# Fitting a nanobody to a plant methyltransferase

The target is an S-adenosyl-L-methionine-dependent methyltransferase from Pentapetalae, possibly a single domain of it: MKWSPQDAMEAYLQTLQVCKDHYNQDCTEYGGATKCIQPQCMEFISALAAGNQAKLMVQILSNEGVNPLTIALAVAAKHTGGRFICVLDQQQDMEDCKAQLSCYDLEDKVEFVHGNPCEIVIQFKSIDFAVIDCKFEDHLKLFKTIDVNPRGSIVLVSNLVRRRNGVSFGEVVRRKKGVEYVTLHIGQGMVLTRIGFTCNGHETRRYKRFHVTFES

The starting binder is a nanobody of 125 residues: EVQLVESGGGLVQPGGSLRLSCAASGFTFLLAQIAWFRQAPGKEREGVSGIFPLVDYTYYADSVKGRFTISSDNAKNTVYLQMNSLRPEDTAVYYCARLRFPFLPAALPELVDYWGKGTLVTVSS

Predicted starting complex, target first:
């Protein structure tokens, strides 16, 4: 079963409620934890992961730790029964990350792993949903090498305002064949890419890249 | 400005085929669910088929399963409805429509936020 509108809608609604509750919490609860960024984009992301029945999800966390995308994918994992792996760099405290999720009863829906993201992700095959943070030094290498589900996968790239070596991530994505994308102007900017989806019936197999703006 | 422009309607014999097109503009095509509806004379508008291109989700009313195929050309922001083995009861005005949310499980008229103008399909000897 490929797409589940029911699982998408359920995850949407649950993530909306969880993000609303997290948005209203005192910033000092987790040693200075800040309020969530745009809650509406998070429920959409959770709905995509759950509706696509994602069984294997990976998020590369920046040194800022658990964020609203983490909560959204943890909710999705709860609905799909799938694995959700968060890759931490060595400076992050794994127990703090687990504590941030325990407020939402989601700590058992996420597997935290310390290590280099490029080395960790090669252990996983056919990833259904990935989040790559542009703050990670080798995010371009990671995007090019990640092993995604060939029957359809989604890769979300966050914090787009970060530039590396004069080449923007948007330029790299536009040059990659077989990738369709949407630019979301949420928070620090995001690109949502779809990879490996097959077209139905009469569609020509010529992929065109579009640069589009998500309306808030 | 949101626009949905249907084309491809016409007169066809029973057992024949037609392909309808819906050219979309004014919104982010990949993030929308687009559906075909039809309205026969004296009847209410009913959902025929829908597509959510981002995840290649498609669905069909039971009355058209196996005969109709919905598809999209994402580069052209266009949705197609290939109608094969047409029957006289398929005679209707066919409308392209955008649904309020892309995650909806079915095409119900009350869930539409923008209607196209429609294209007439007549199946008769």
């Amino acid at each position: 079963m490929k797409w589940s509108p029911q699982d998408a809608m359920e995850a949407y609604l649950q993530t909306l409620q969880v993000c609303k509750d997290h948005y209203n919490q005192d910033c000092t609860e987790y040693g200075g934890a800040t309020k969530c960024i745009q809650p509406q984009c998070m429920e959409f992301i959770s709905a995509l992961a759950a509706g696509n029945q994602a069984k294997l999800m990976v998020q590369i966390l920046s040194n800022e730790g658990v964020n609203p995308l983490t909560i959204a994918l943890a909710v999705a994992a709860k609905h799909t029964g799938g694995r959700f792996i968060c890759v931490l760099d060595q400076q992050q405290d794994m127990e703090d990350c687990k504590a941030q999720l325990s407020c939402y009863d989601l700590e058992d829906k996420v597997e935290f792993v310390h290590g280099n993201p490029c080395e960790i992700v090669i252990q996983f095959k056919s990833i259904d949903f990935a989040v790559i943070d542009c703050k990670f030094e080798d995010h371009l290498k990671l995007f090019k090498t990640i092993d995604v589900n060939p029957r359809g996968s989604i890769v979300l790239v966050s914090n787009l305002v970060r530039r590396r070596n004069g080449v923007s991530f948007g330029e790299v994505v536009r040059r990659k064949k077989g990738v369709e994308y949407v630019t979301l102007h949420i928070g620090q900017g995001m690109v949502l890419t779809r990879i490996g989806f097959t077209c139905n019936g009469h569609e020509t197999r010529r992929y065109k890249r579009f640069h589009v703006t998500f309306e808030s | 400005e949101v626009q949905l422009v249907e084309s491809g309607g016409g007169l066809v014999q029973p057992g024949g085929s037609l392909r309808l097109s819906c050219a979309a503009s004014g919104f982010t095509f990949l993030l929308a669910q687009i559906a075909w509806f039809r309205q026969a004379p004296g009847k209410e508008r009913e959902g025929v088929s829908g597509i959510f291109p981002l995840v290649d989700y498609t669905y069909y009313a039971d009355s058209v399963k196996g005969r109709f195929t919905i598809s999209s050309d994402n580069a052209k922001n266009t949705v197609y409805l290939q109608m094969n083995s047409l029957r006289p009861e398929d005679t209707a005005v066919y409308y392209c429509a955008r649904l309020r949310f892309p995650f909806l499980p079915a095409a119900l008229p009350e869930l539409v936020d923008y209607w196209g103008k429609g294209t007439l399909v007549t199946v008769s000897s």

The site on the target combines helix residues such as P5, A8, M9, Y12, F44, A47 and L48, strand residues such as I154, V182, L192 and R194, and loop residues such as W3, F197 and T198. The nanobody meets it mainly through its loops CDR1, CDR2 and CDR3. Numbering is sequential along each chain and follows no antibody scheme.

All structures and outcomes here are computational predictions, not measurements. Each design is made from the best one so far, the incumbent, and compared with it.

## CDR1 and the rim of the site

Would L31M bind the target less well than the incumbent? No, it is predicted to bind about as well, so the incumbent stays. In CDR1, L31 rests against the target's F44 and V182. Methionine keeps both and reaches the target's L184, while binder F52 picks up F44. Either hydrophobic side chain seems to serve, and the extra contacts bring no clear gain.

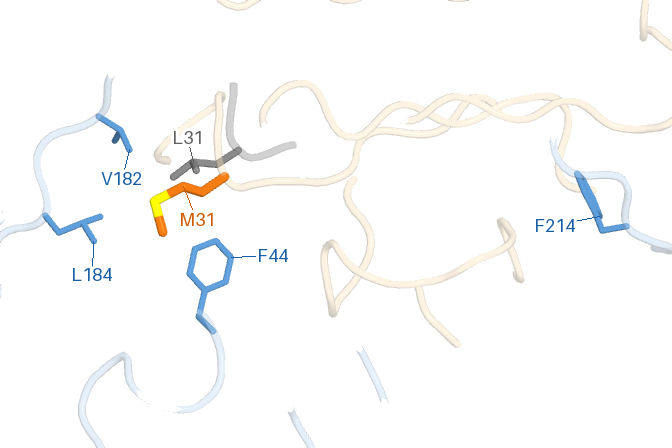
L31M beside target F44, V182, L184 and F214, with the old side chain gray, the new one orange and target residues blue. Each close-up shows one of several predicted models, with close polar atoms joined by dashes; the discussion ignores those that don't recur across predictions.

What does T58Y do to affinity? It leaves predicted affinity about the same and is not kept. T58, in CDR2, has no stable contact with the target, and tyrosine only grazes the target's N200, probably burying too little of its ring to matter.

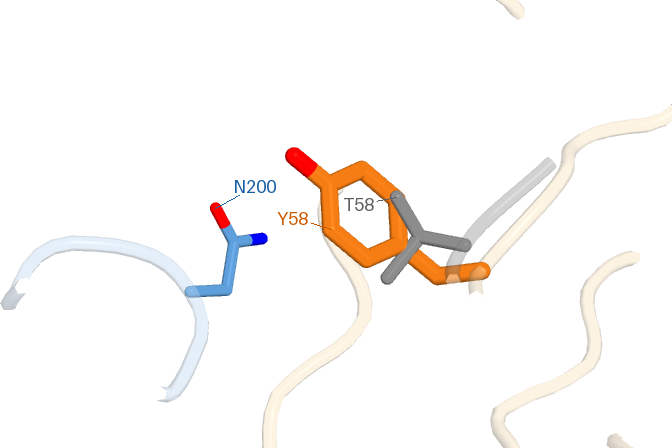
T58Y beside target N200.

How does L30D look for binding? Poor: modelled binding deteriorates, and leucine stays. In CDR1, L30 brushes the target's E180, Y181, V182 and R194, whereas aspartate just reaches its F210. The binder shifts, its V55 and D56 leave the target's F197, and D56 loses its hydrogen bond to the backbone of target T198. A negative charge near E180 may be unwelcome.

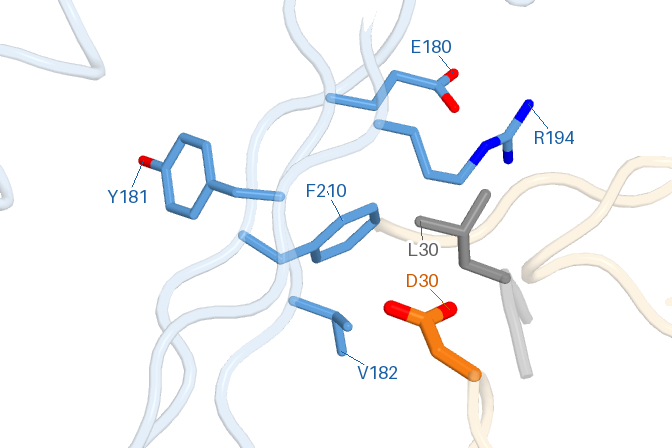
L30D with target E180, Y181, V182, R194 and F210.

## CDR2 around the target's W3

Would Y57R hurt how the binder sticks? Yes, it is predicted to hurt badly, and it is dropped. Y57 lies against the target's W3 and P5, but with arginine the binder cannot be placed reliably. An aromatic face suits tryptophan and proline rings, and a flexible, charged chain is probably a poor substitute.

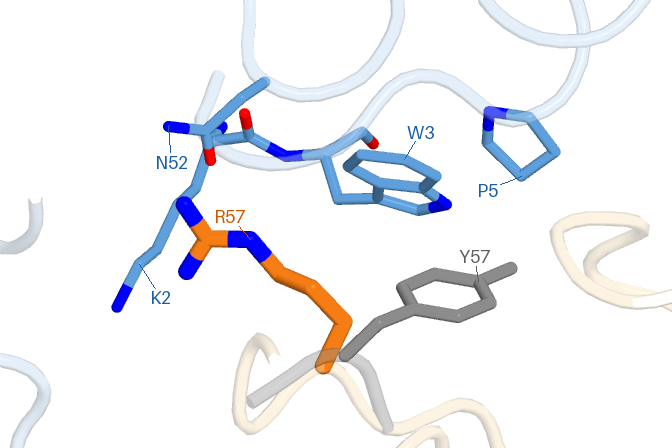
Y57R laid onto the earlier design's pose, with target K2, W3, P5 and N52.

Would V55L bind less well than the incumbent? Yes, far less well by prediction, so valine stays. V55 sits against the target's W3 and F197. Leucine keeps W3, trades F197 for the target's L48 and makes a backbone hydrogen bond to its R194. But the binder moves: F52 leaves target W3, L54 leaves target L48, and P53 loses its own bond to R194. The longer side chain appears to dislodge its neighbours.

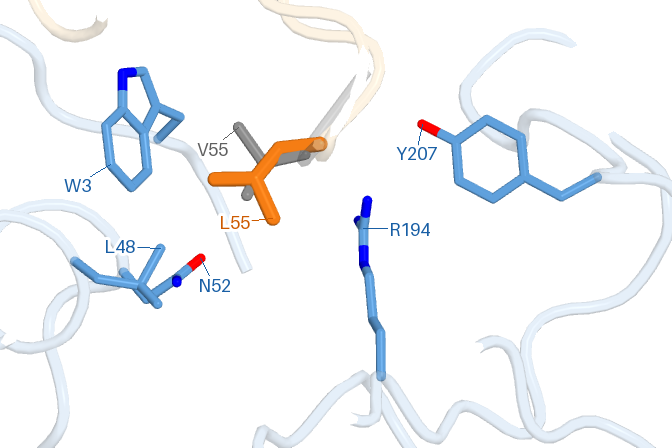
V55L with the old binder laid onto the new pose, showing target W3, L48, N52, R194 and Y207.

## CDR3 and CDR2 near the target's N-terminus

What do L104G and P105A together do to affinity? They raise predicted affinity, and this design becomes the incumbent. In CDR3, L104 skims the target's P5 and M9, while glycine skims only P5. Alanine at 105 leans on P5 as proline did. The contacts do not explain the gain. The loop may settle more easily, but neither mutation can be credited alone.

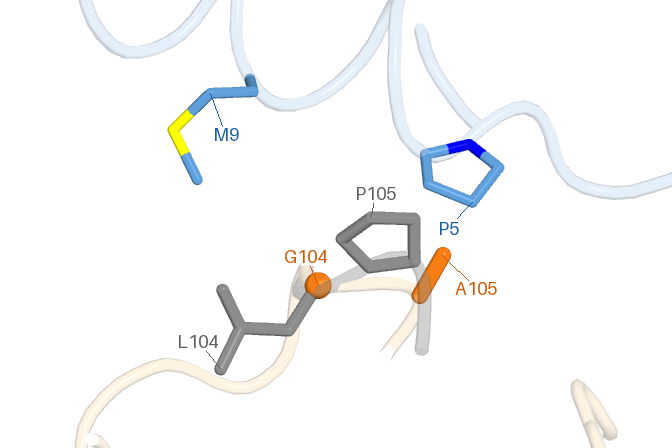
L104G and P105A beside target P5 and M9.

How does F52D look for binding? Very poor: computed binding falls sharply, and the mutation is discarded. F52, in CDR2, presses on the target's W3, and with aspartate no dependable arrangement of the complex emerges. The likely cost is losing aromatic packing while putting a charge against a nonpolar surface.

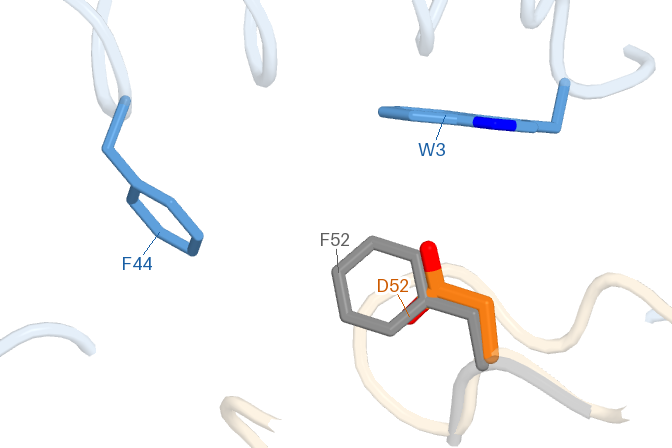
F52D laid onto the earlier design's pose, with target W3 and F44.

Would F103P hurt the binder's grip? No, it is actually expected to help, and it is carried forward. F103 spans the target's W3, A8, Y12, F44 and A47. Proline keeps only W3, adding a backbone hydrogen bond to it. As the pose changes, binder F101 takes over F44 and A47 and binder P102 meets A8, although Y57 and A105 no longer rest on the target's P5. Proline restricts the backbone and may shape CDR3 so that its neighbours do the packing.

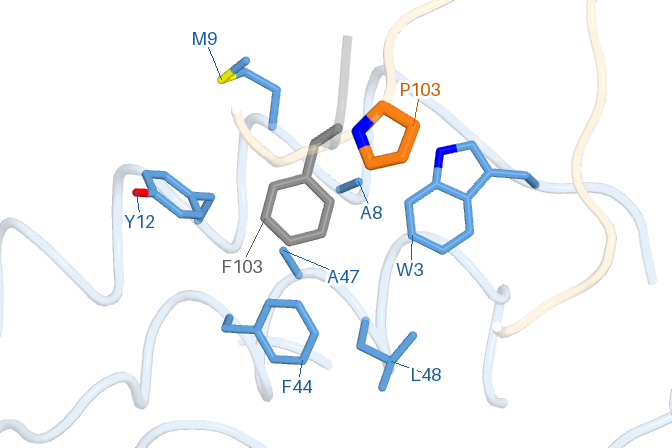
F103P with target W3, A8, M9, Y12, F44, A47 and L48.

## The backbones of CDR2 and CDR3

Would P53M bind less well than the incumbent? Yes, predicted binding is much weaker, so proline remains. Both residues make a backbone hydrogen bond to the target's R194, leaving the loss unexplained by contacts. Perhaps proline's rigidity holds CDR2 in a useful shape.

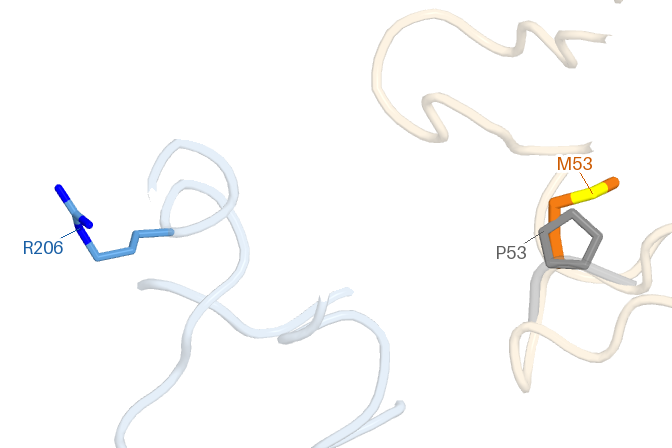
P53M with target R206.

What does G104Y do to affinity? It lowers modelled affinity greatly and is rejected. Glycine and tyrosine each make only glancing contact with the target's P5, so the interface offers no clear reason. Since the earlier improvement included removing leucine here, bulk may hinder the loop.

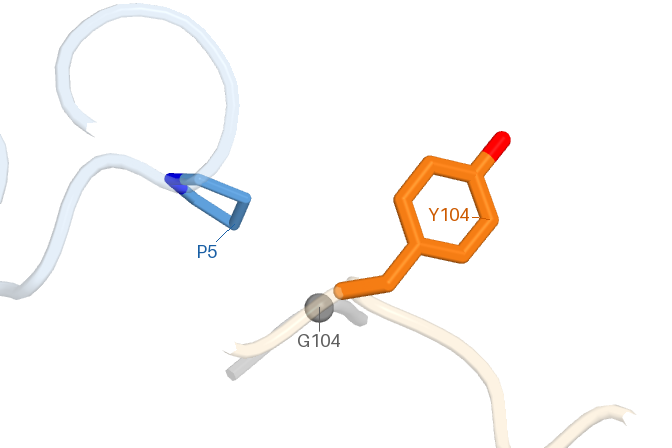
G104Y beside target P5.

## Around the target's R194

How does L30R with D56E look for binding? Unfavorable: predicted binding declines, and neither is kept. Binder residue 30 moves from the target's R194 to its V182. Glutamate at 56 preserves the salt bridge to R194 and the contact with target F197, and also lies against R194, but lacks aspartate's hydrogen bond to the backbone of target T198. The binder shifts, its T28 leaves V182, and R194 loses the hydrogen bond from P53 and the packing from L54. Charge repulsion at 30 or extra length at 56 could be responsible, and this design cannot separate them.

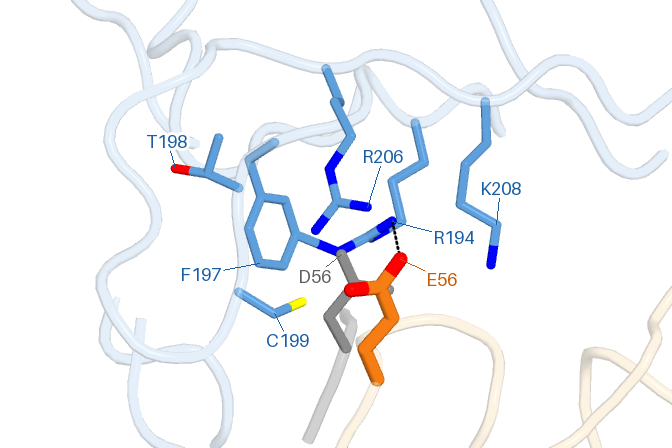
D56E with target R194, F197, T198, C199, R206 and K208.

## The target's N-terminal loop and helix

Would Y57R hurt on the current incumbent, with its altered CDR3? Yes, it is again predicted to hurt severely, and it is set aside. Y57 now rests only on the target's W3, yet arginine still leaves the binder without a convincing placement. This suggests that tyrosine's value goes beyond its earlier contact with target P5.

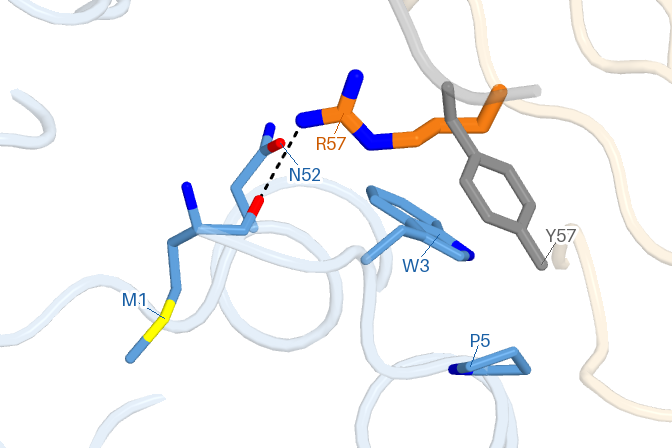
Y57R with target M1, W3, P5 and N52.

Would Y57F bind less well than the incumbent? Yes, though the predicted loss is smaller than with arginine, and tyrosine stays. Phenylalanine still meets the target's W3, and binder F101 gains the target's L48. The ring seems to do part of the job, but the contacts do not show why the hydroxyl helps.

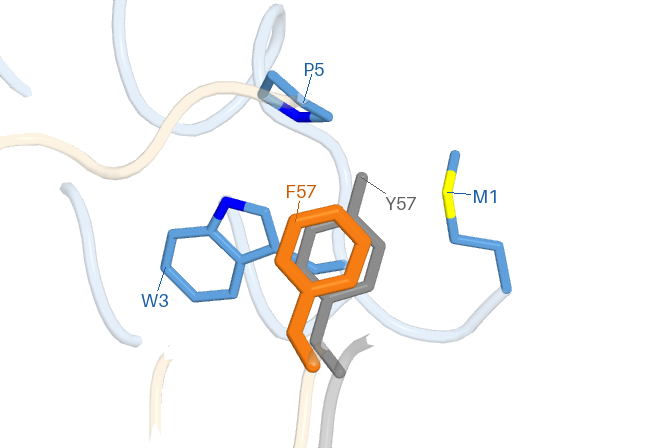
Y57F with target M1, W3 and P5.

What does P102V do to affinity? It cuts computed affinity steeply, so the incumbent stands. P102 fits against the target's A8, M9 and Y12, while valine scarcely reaches M9. In the shifted pose, binder P103 takes up A8 and M9 and Y57 regains target P5. However, P103 loses its hydrogen bond to target W3, and L54 and V55 lose their packing against target R194 and F197, respectively. Proline probably both fits the helix and braces CDR3.

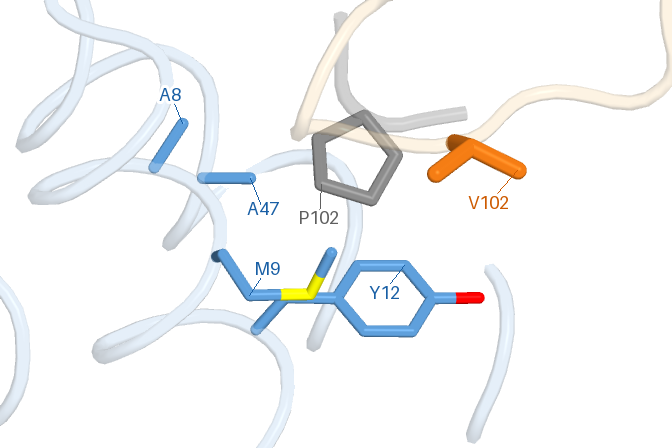
P102V with target A8, M9, Y12 and A47.

## Between the target's helix and strands

Would L54F hurt how the binder sticks? No, it is predicted to help, and it joins the incumbent. L54, in CDR2, nestles against the target's L48, L192 and R194, with a backbone hydrogen bond to R194. Phenylalanine keeps all of this and also reaches the target's I154 and T193. The larger ring appears to fill spare room in a mostly hydrophobic recess.

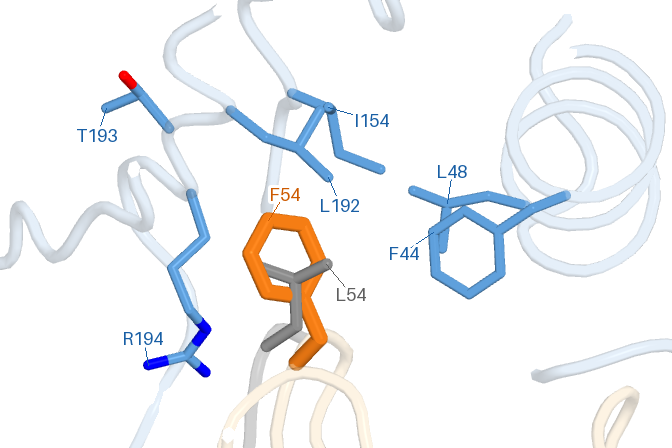
L54F with target F44, L48, I154, L192, T193 and R194.

## The whole interface

The best design carries L54F, F103P, L104G and P105A. Its interface is modelled with confidence, and it is predicted to bind far better than the starting nanobody.

Its sequence is: EVQLVESGGGLVQPGGSLRLSCAASGFTFLLAQIAWFRQAPGKEREGVSGIFPFVDYTYYADSVKGRFTISSDNAKNTVYLQMNSLRPEDTAVYYCARLRFPPGAAALPELVDYWGKGTLVTVSS

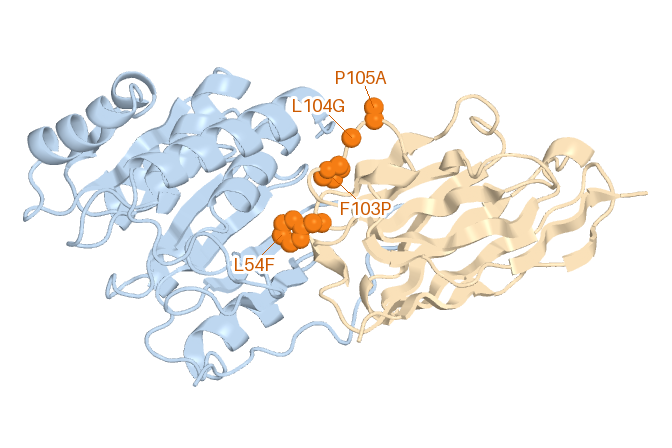
The final complex, with the target pale blue, the binder pale orange and side chains that differ from the start as orange spheres.

The predictions favor a CDR2 that combines aromatic packing with well-placed polar contacts. F52 and Y57 meet the target's W3, F54 reaches among its L48, I154 and L192, and the compact V55 touches its W3, N52 and F197. The backbones of binder P53 and F54 hydrogen-bond to the target's R194, while the short, acidic D56 pairs with that arginine and bonds to the backbone of target T198.

In CDR3, they favor prolines at 102 and 103, against the target's first helix and W3, followed by small residues at 104 and 105. In this arrangement, binder F101 covers the target's Y12, F44 and A47. In CDR1, T28, L30 and L31 gather around the target's V182, and framework N74 hydrogen-bonds to its E180. The binder tolerates methionine at 31 and tyrosine at 58.

The predictions argue against charged replacements for the binder's aromatics at 52 and 57, losing the hydroxyl at 57, and aspartate at 30 or the L30R and D56E pair. They also disfavor giving up proline at 53 or 102 and adding bulk at 55 or 104. Among these designs, a larger side chain improves predicted binding only at 54, where it adds contacts while preserving those already there.